# A Helical Minibinder on the Surface of a YceI Family Protein

The surface covered by the binder was a patch of β-strands and adjoining loops on a YceI family protein from a Xanthomonadales bacterium. A 70-residue minibinder met this patch with two helices. All structures described here were predicted, and every statement about binding rests on computed assessments of their interfaces rather than on measurement.

Target sequence: MGNRHWQILAGSVLALALTGTATAADHRVSEEDSTLAFSGKVDGEAFDGQFHRFYGQIRFDADDLAKTHFAIDIETGSVDTDSSERDEALATPEWFNSALFPAARFEAEGARVDGDGYRSDGQLTIRGRPRPVSLHYALSEDGSRLRGSARLNRIDWGLGGDDWADDEMVAHAVEVRVDVQLR

Starting binder sequence: LEEKIKEYNSLVGFFLDSSEKYLKNLVILKKDGEAEEQYEIVKETYIDFATHQLSLISGLFQEIVEEINQ

Structure prediction before any mutation:
Amino acid sequence: MGNRHWQILAGSVLALALTGTATAADHRVSEEDSTLAFSGKVDGEAFDGQFHRFYGQIRFDADDLAKTHFAIDIETGSVDTDSSERDEALATPEWFNSALFPAARFEAEGARVDGDGYRSDGQLTIRGRPRPVSLHYALSEDGSRLRGSARLNRIDWGLGGDDWADDEMVAHAVEVRVDVQLR
Amino acid sequence: LEEKIKEYNSLVGFFLDSSEKYLKNLVILKKDGEAEEQYEIVKETYIDFATHQLSLISGLFQEIVEEINQ
């Protein structure tokens, strides 16, 4: 809030606009030196996956948690579970439907203290379906990294379609893990 | 500096690849008179995606220019 300085408007309006755009969100995140991973189960056996392309912004303000902000876009076709057959299945209409929805998106506003870390409640959109998701996370001591997790129920987004709607072969629970460099 | 330029190119590539898919899909869905609900969902999804990604591209471009001027 503070000094909005409207009285310096002519030159300063341009500078304020450029300053706002020049300093964007506090930190960019991407796949560079970072991971966005998940775990699922097929026939009782765990498998891991990750996304190789994602871009977004994270603002974390330890002095004013209400100003914390997440906005991340994830290329769903970049999924890699070390199985090209599984990766192809995940791109189909029953799963990510990557041809029609190339990006998933996580957004959250605000944070609260949660144990030794923080929690931000947001929306994760997959296949054009926004659903609430809570991210639990902590920052490294120097504030340069954010490590967190989320627990998802894939059925909230219809992932698996009618053929995989029950949990007999593919579990409903998906564990998400993030470890990102804040740039 | 070189690392930020690589990041910029990657971000623009992500935007262009995804946007092409969204736009082609919107054309197909618009031609299908019975796909109106899906058309609106894809359209809203793309607008949100594009708005966010263009902001990131613009911000990173400005950071690169600022670093050049240092």

On the target, the strands presented Tyr55 and Ala103 among polar and charged residues, including Arg28, Arg53, Gln57, Asp73, Glu75 and Arg105. A largely nonpolar loop, Ala99 to Pro102, lay alongside. Helix 1 of the binder ran from Arg28 across Tyr55 to this loop, and helix 2 returned past Asp73. Each trial made one or more swaps in the template, meaning the best binder so far, and was judged against it.

## The strand face and the adjoining loop

In trial 1, modeling suggested that, upon the Leu56Tyr swap, the binder retained its affinity for the target. The helix 2 leucine had rested on the target's Gly56 and Gln57, whereas tyrosine lay against Tyr55 and Gly56. The binder shifted, its Ser10 gaining a hydrogen bond to Arg53 while its Phe14 left Arg53, Tyr55 and Asp73. Gains and losses may have cancelled, and the template was unchanged.

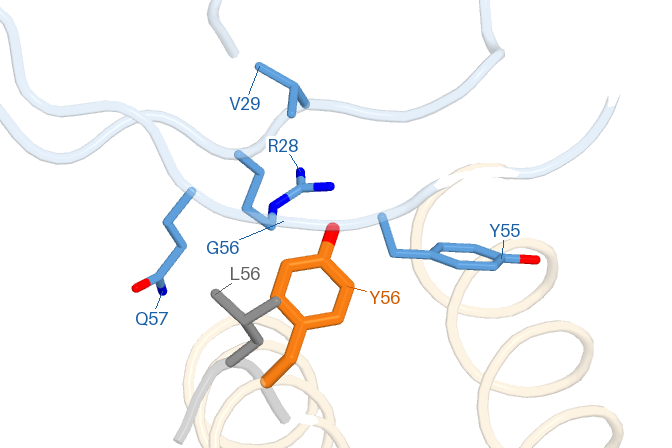
Leu56Tyr near the target's Tyr55, Gly56 and Gln57, with the old side chain in gray, the new one in orange and target residues in blue. Only one of the repeated predictions is pictured each time, with dashes for its possible hydrogen bonds; the text follows the consensus of the predictions, so the two can differ.

Against the target, the Asn25Leu variant of trial 2 was predicted to perform worse than the template. The helix 1 asparagine had donated a hydrogen bond to the backbone of the target's Ala99 and leaned on Leu100. Leucine is similar in size but cannot make that bond, which may explain the decline. The variant could not be placed reliably, so its contacts remained unknown.

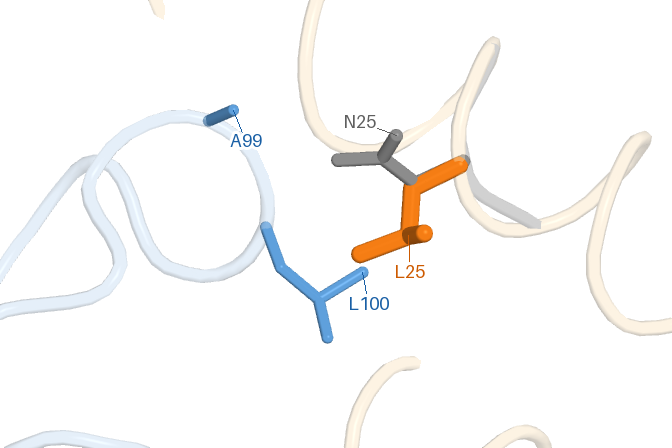
Asn25Leu, laid onto the template's pose, beside the target's Ala99 and Leu100.

In trial 3, the binder bearing Lys21Tyr and Leu60Pro was expected to stick to the target less well than the template. Lys21 had lain against the target's Pro102, and Leu60 against Arg28. Proline lacks the backbone NH that sustains a helix and may have distorted helix 2. With no dependable model of the complex and the swaps made together, however, neither could be singled out.

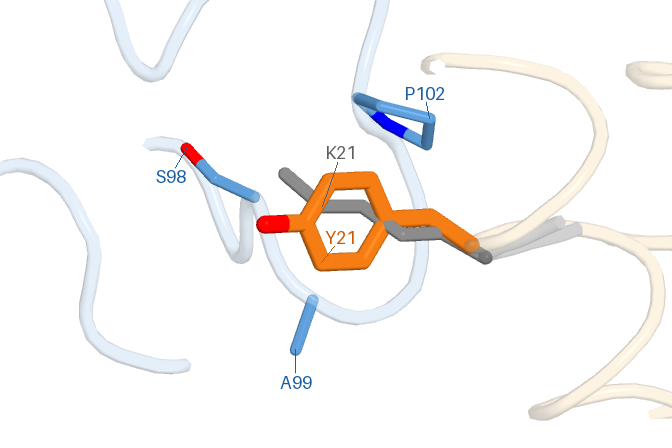
Lys21Tyr beside the target's Ser98, Ala99 and Pro102.

## The margins and the patch around Tyr55

For trial 4, modeling suggested that the Asp48Lys swap gave the binder greater affinity. The short aspartate on helix 2 had only grazed the target's Arg105, while lysine formed a salt bridge with Glu107. A longer, positive side chain apparently suited this edge because it could reach the glutamate. Lys48 entered the template.

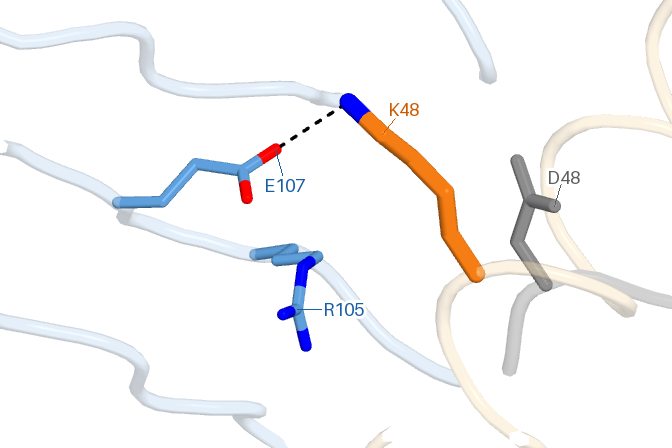
Asp48Lys with the target's Arg105 and Glu107.

The Ser10Asn variant of trial 5 was predicted to perform on par with the template. In this template's model, the helix 1 serine only brushed the target's Glu31 and Arg53. Asparagine settled against Tyr55, but that modest contact seemed to add little, and serine stayed.

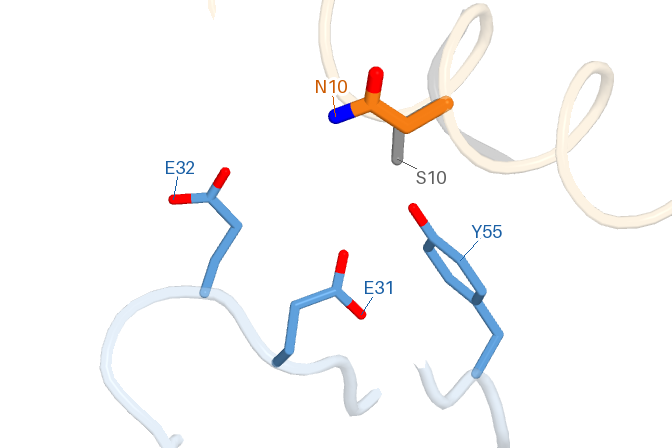
Ser10Asn near the target's Glu31, Glu32 and Tyr55.

In trial 6, the binder bearing Phe14Val was expected to hold the target more weakly than the template. The phenyl ring on helix 1 had spanned the target's Arg53, Tyr55, Asp73 and Glu75, of which valine reached only Tyr55. The binder moved, bringing its Tyr46 onto Leu100 but drawing its Leu11 off Tyr55 and its Ser18 and Lys21 off Pro102. A small branched side chain probably could not seat the helix as the broad ring had.

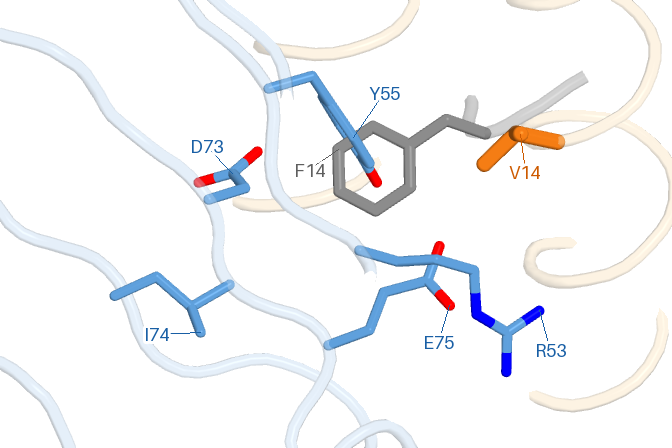
Phe14Val among the target's Arg53, Tyr55, Asp73 and Glu75.

Upon the Ile41Lys swap of trial 7, the binder's modeled affinity was essentially unchanged. The helix 2 isoleucine had touched the target's Phe101 and Gly128. Lysine kept the Phe101 contact, presumably through its aliphatic stem, but brought a positive charge near Arg129. Elsewhere, the binder's Asn25 gained a hydrogen bond to the Leu100 backbone and its Ser18 left Pro102. The position seemed tolerant, and isoleucine was retained.

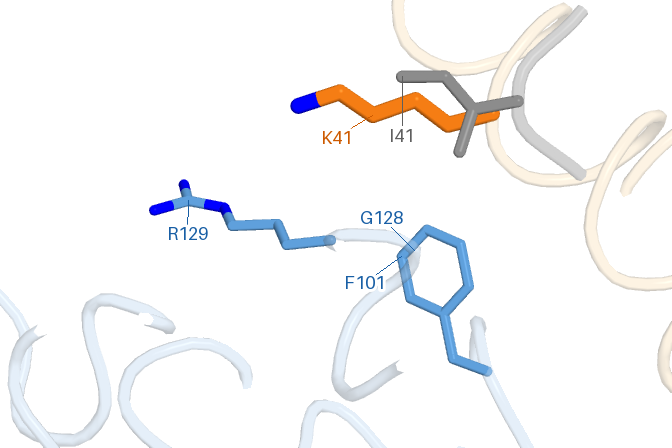
Ile41Lys near the target's Phe101, Gly128 and Arg129.

Against the target, the Phe14Leu variant of trial 8 was computed to fare worse than the template. Like valine, leucine kept only the target's Tyr55 from the ring's former partners. The binder again slid, losing the same contacts with Tyr55 and Pro102, and a new salt bridge from its Glu7 to Arg183 did not compensate. Hydrophobicity alone thus appeared insufficient here.

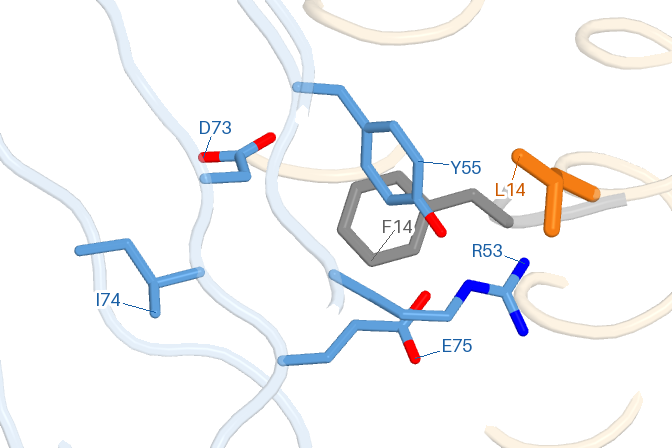
Phe14Leu among the target's Arg53, Tyr55, Asp73 and Glu75.

## The polar center around Asp73

In trial 9, the binder bearing Gln53Asn and Leu54Ile was predicted to stick less firmly than the template. Asparagine preserved the glutamine's hydrogen bond to the target's Asp73, while position 54 moved from the target's Leu14 to Val13, outside the main site. The binder's neighboring His52 lost its hydrogen bonds to Asp73 and Arg105. That disturbance may have caused the decline, although it could not be assigned to either swap.

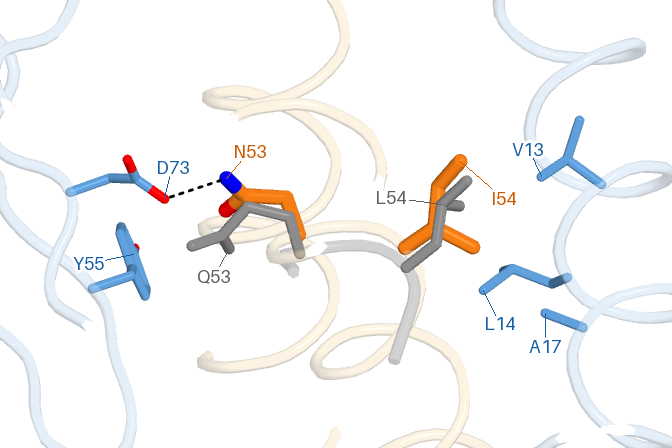
Gln53Asn and Leu54Ile with the target's Val13, Leu14, Tyr55 and Asp73.

Modeling of trial 10 suggested that, upon the His52Asn swap, the binder gained substantially in affinity. Histidine had packed against the target's Ala71 and Arg105 and hydrogen-bonded to Asp73 and Arg105. Asparagine kept the packing and the Asp73 bond, exchanging the Arg105 bond for bonds to Gln57 and the Ala71 backbone. The binder's Gln53 and Asn25 also gained bonds to the backbone at Tyr55 and Leu100, respectively, and its Lys48 settled on Arg105. A compact amide, both donor and acceptor, plausibly fitted this polar site more closely than the ring. Asn52 was carried forward.

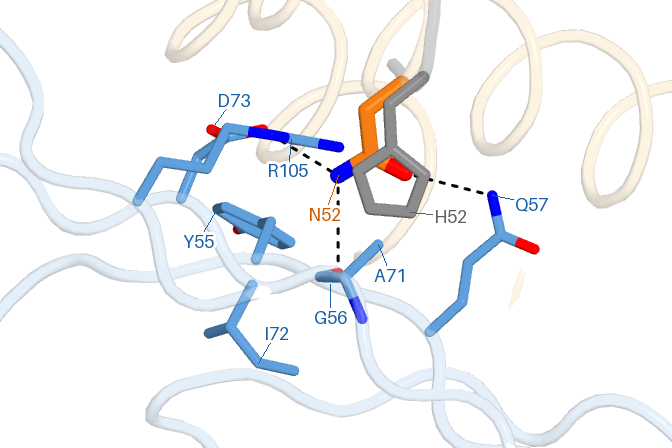
His52Asn with the target's Gln57, Ala71, Asp73 and Arg105.

## Along the two helices

The Asn25Gln variant of trial 11 was predicted to perform far worse than the template. Asparagine had by then bonded to the target's backbone at Ala99 and Leu100, whereas glutamine merely rested on Leu100. The binder shifted, its Gln38 and Val42 leaving Leu100 and its Gln53 losing the Tyr55 backbone. Taken with the leucine variant, this implied that the loop required an amide at just the reach of asparagine.

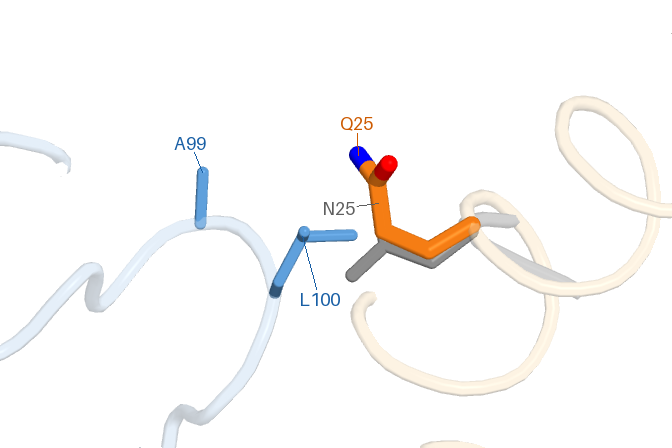
Asn25Gln beside the target's Ala99 and Leu100, with the old binder laid onto the new pose.

In trial 12, the binder bearing Ser10Asn, now alongside Asn52, was expected to stick as well as the template. Serine had here hydrogen-bonded to the target's Tyr55, while asparagine only skimmed Glu32, Arg53 and Tyr55. That bond therefore seemed dispensable, though serine remained in the template.

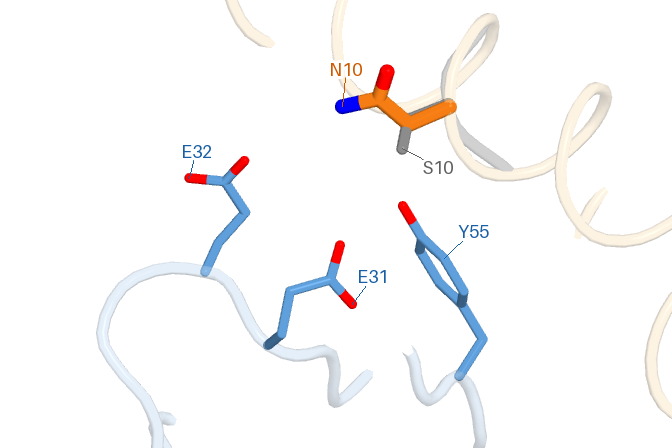
Ser10Asn with the target's Glu31, Glu32 and Tyr55.

For trial 13, modeling suggested that the Gln62Trp swap left affinity about where it was. Neither side chain made a persistent contact with the target from this helix 2 position, so the large ring presumably had nothing to engage. The swap was not kept.

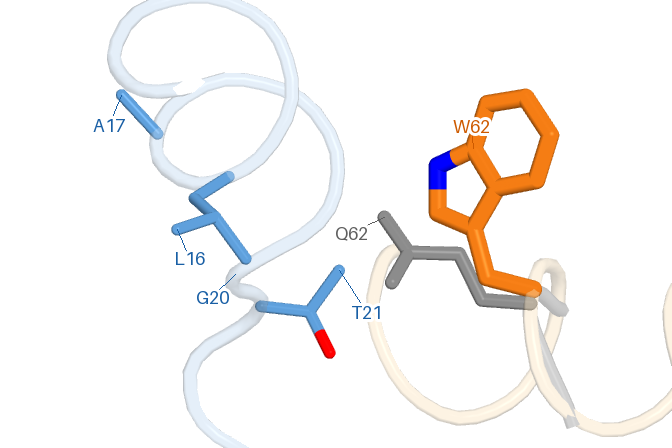
Gln62Trp with the target's Leu16, Ala17, Gly20 and Thr21.

Against the target, the Phe14Leu variant of trial 14, built on the Asn52 template, was predicted to perform far worse. Where the ring had covered the target's Arg53, Tyr55, Asp73 and Glu75, leucine scarcely reached Arg53. As the binder moved, its Ser10 and Leu11 lost Tyr55 and its Asp17 lost a salt bridge to Arg53, although its Tyr46 again found Leu100. The improved polar center evidently could not replace the ring's support of helix 1.

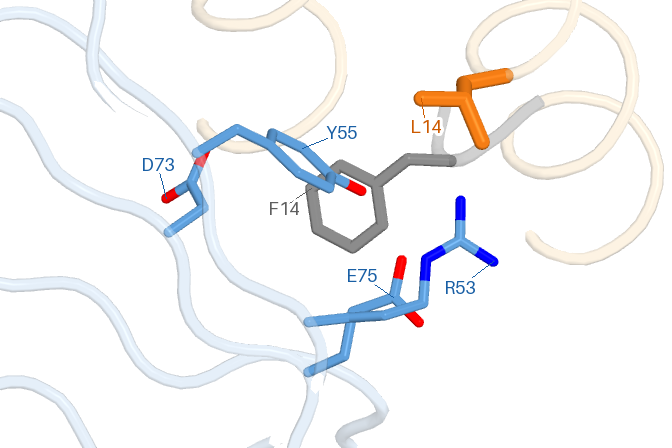
Phe14Leu beside the target's Arg53, Tyr55, Asp73 and Glu75.

In trial 15, the binder bearing Ser18Ile and Lys21Arg was expected to stick better than the template. Serine had hardly met the target's Pro102, but isoleucine packed against Glu75, Pro102 and Ala103. Arginine kept the lysine's Pro102 contact and added a salt bridge to Glu75, while the binder's Phe14 exchanged Glu75 for Phe54. Fuller packing and charge pairing could each have helped, and their contributions were not separated. Both swaps joined the template.

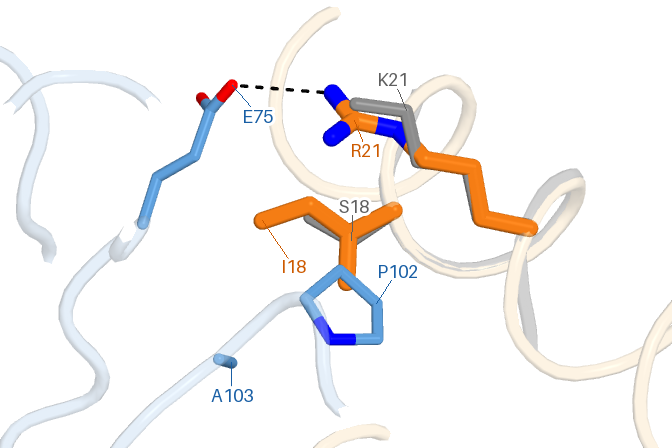
Ser18Ile and Lys21Arg with the target's Glu75, Pro102 and Ala103.

Upon the Glu7Val and Val42Ile swaps of trial 16, the binder lost modeled affinity. Valine at position 7 gave up the salt bridge to the target's Arg28 and only grazed Glu32, which also came near the binder's like-charged Glu3. Isoleucine at position 42 touched Leu100 and Phe101, as its predecessor had. The electrostatic changes were the likelier cause, but neither swap was tested alone.

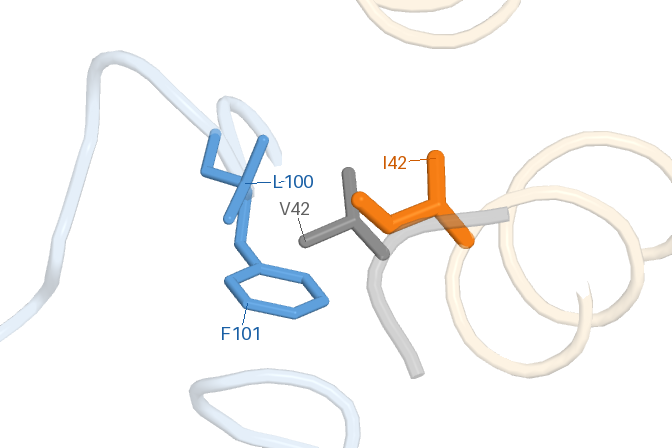
Val42Ile beside the target's Leu100 and Phe101.

The Phe49Glu variant of trial 17 was predicted to perform far worse than the template. The helix 2 ring had lain over the target's Asp73 and Ala103. Glutamate forfeited this packing and placed a negative charge beside Asp73, and both effects probably contributed. The binder's Ile18 also left Glu75, and its Tyr22 lost a hydrogen bond to the Ala103 backbone.

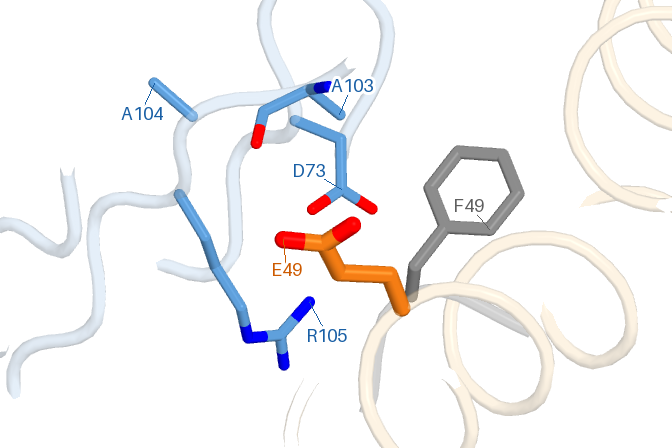
Phe49Glu near the target's Asp73, Ala103 and Arg105.

## The interface as a whole

The best design was the template from trial 15, carrying Ser18Ile, Lys21Arg, Asp48Lys and His52Asn. Its interface was modeled with confidence, and it was predicted to bind far better than the starting design.

Final binder sequence: LEEKIKEYNSLVGFFLDISERYLKNLVILKKDGEAEEQYEIVKETYIKFATNQLSLISGLFQEIVEEINQ

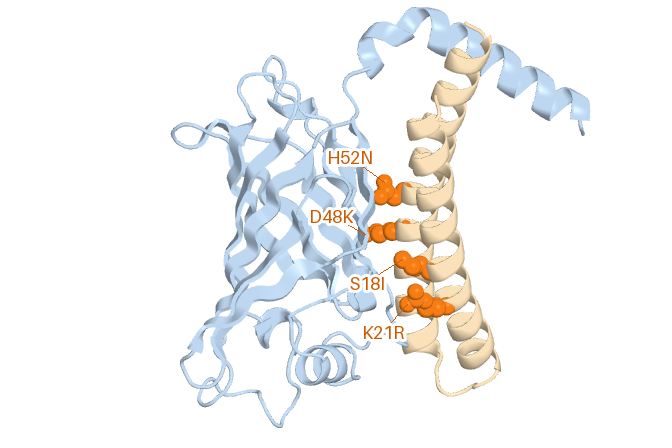
The final complex, with the target in pale blue, the binder in pale orange and side chains that differ from the start as orange spheres.

The predictions favored a binder with broad aromatic rings at position 14, over the target's Arg53 and Tyr55, and at position 49, over Asp73 and Ala103. They favored short amides at position 25, facing the Ala99 and Leu100 backbone, and at position 52, among Gln57, Ala71 and Asp73. Around these anchors they preferred complementary charge, with the binder's Lys48 at Glu107 and, less certainly, its Glu7 at Arg28. Ile18 and Arg21, by the target's Pro102 and Glu75, were favored as a pair. Binder positions 10, 41, 56 and 62 tolerated the replacements tried.

The predictions argued against smaller aliphatic residues at binder position 14, a longer or nonpolar side chain at 25, and an acid at 49 beside the target's Asp73. On evidence from paired swaps alone, they also cautioned against proline within helix 2 and against altering Gln53 and Leu54 beside the binder's polar center.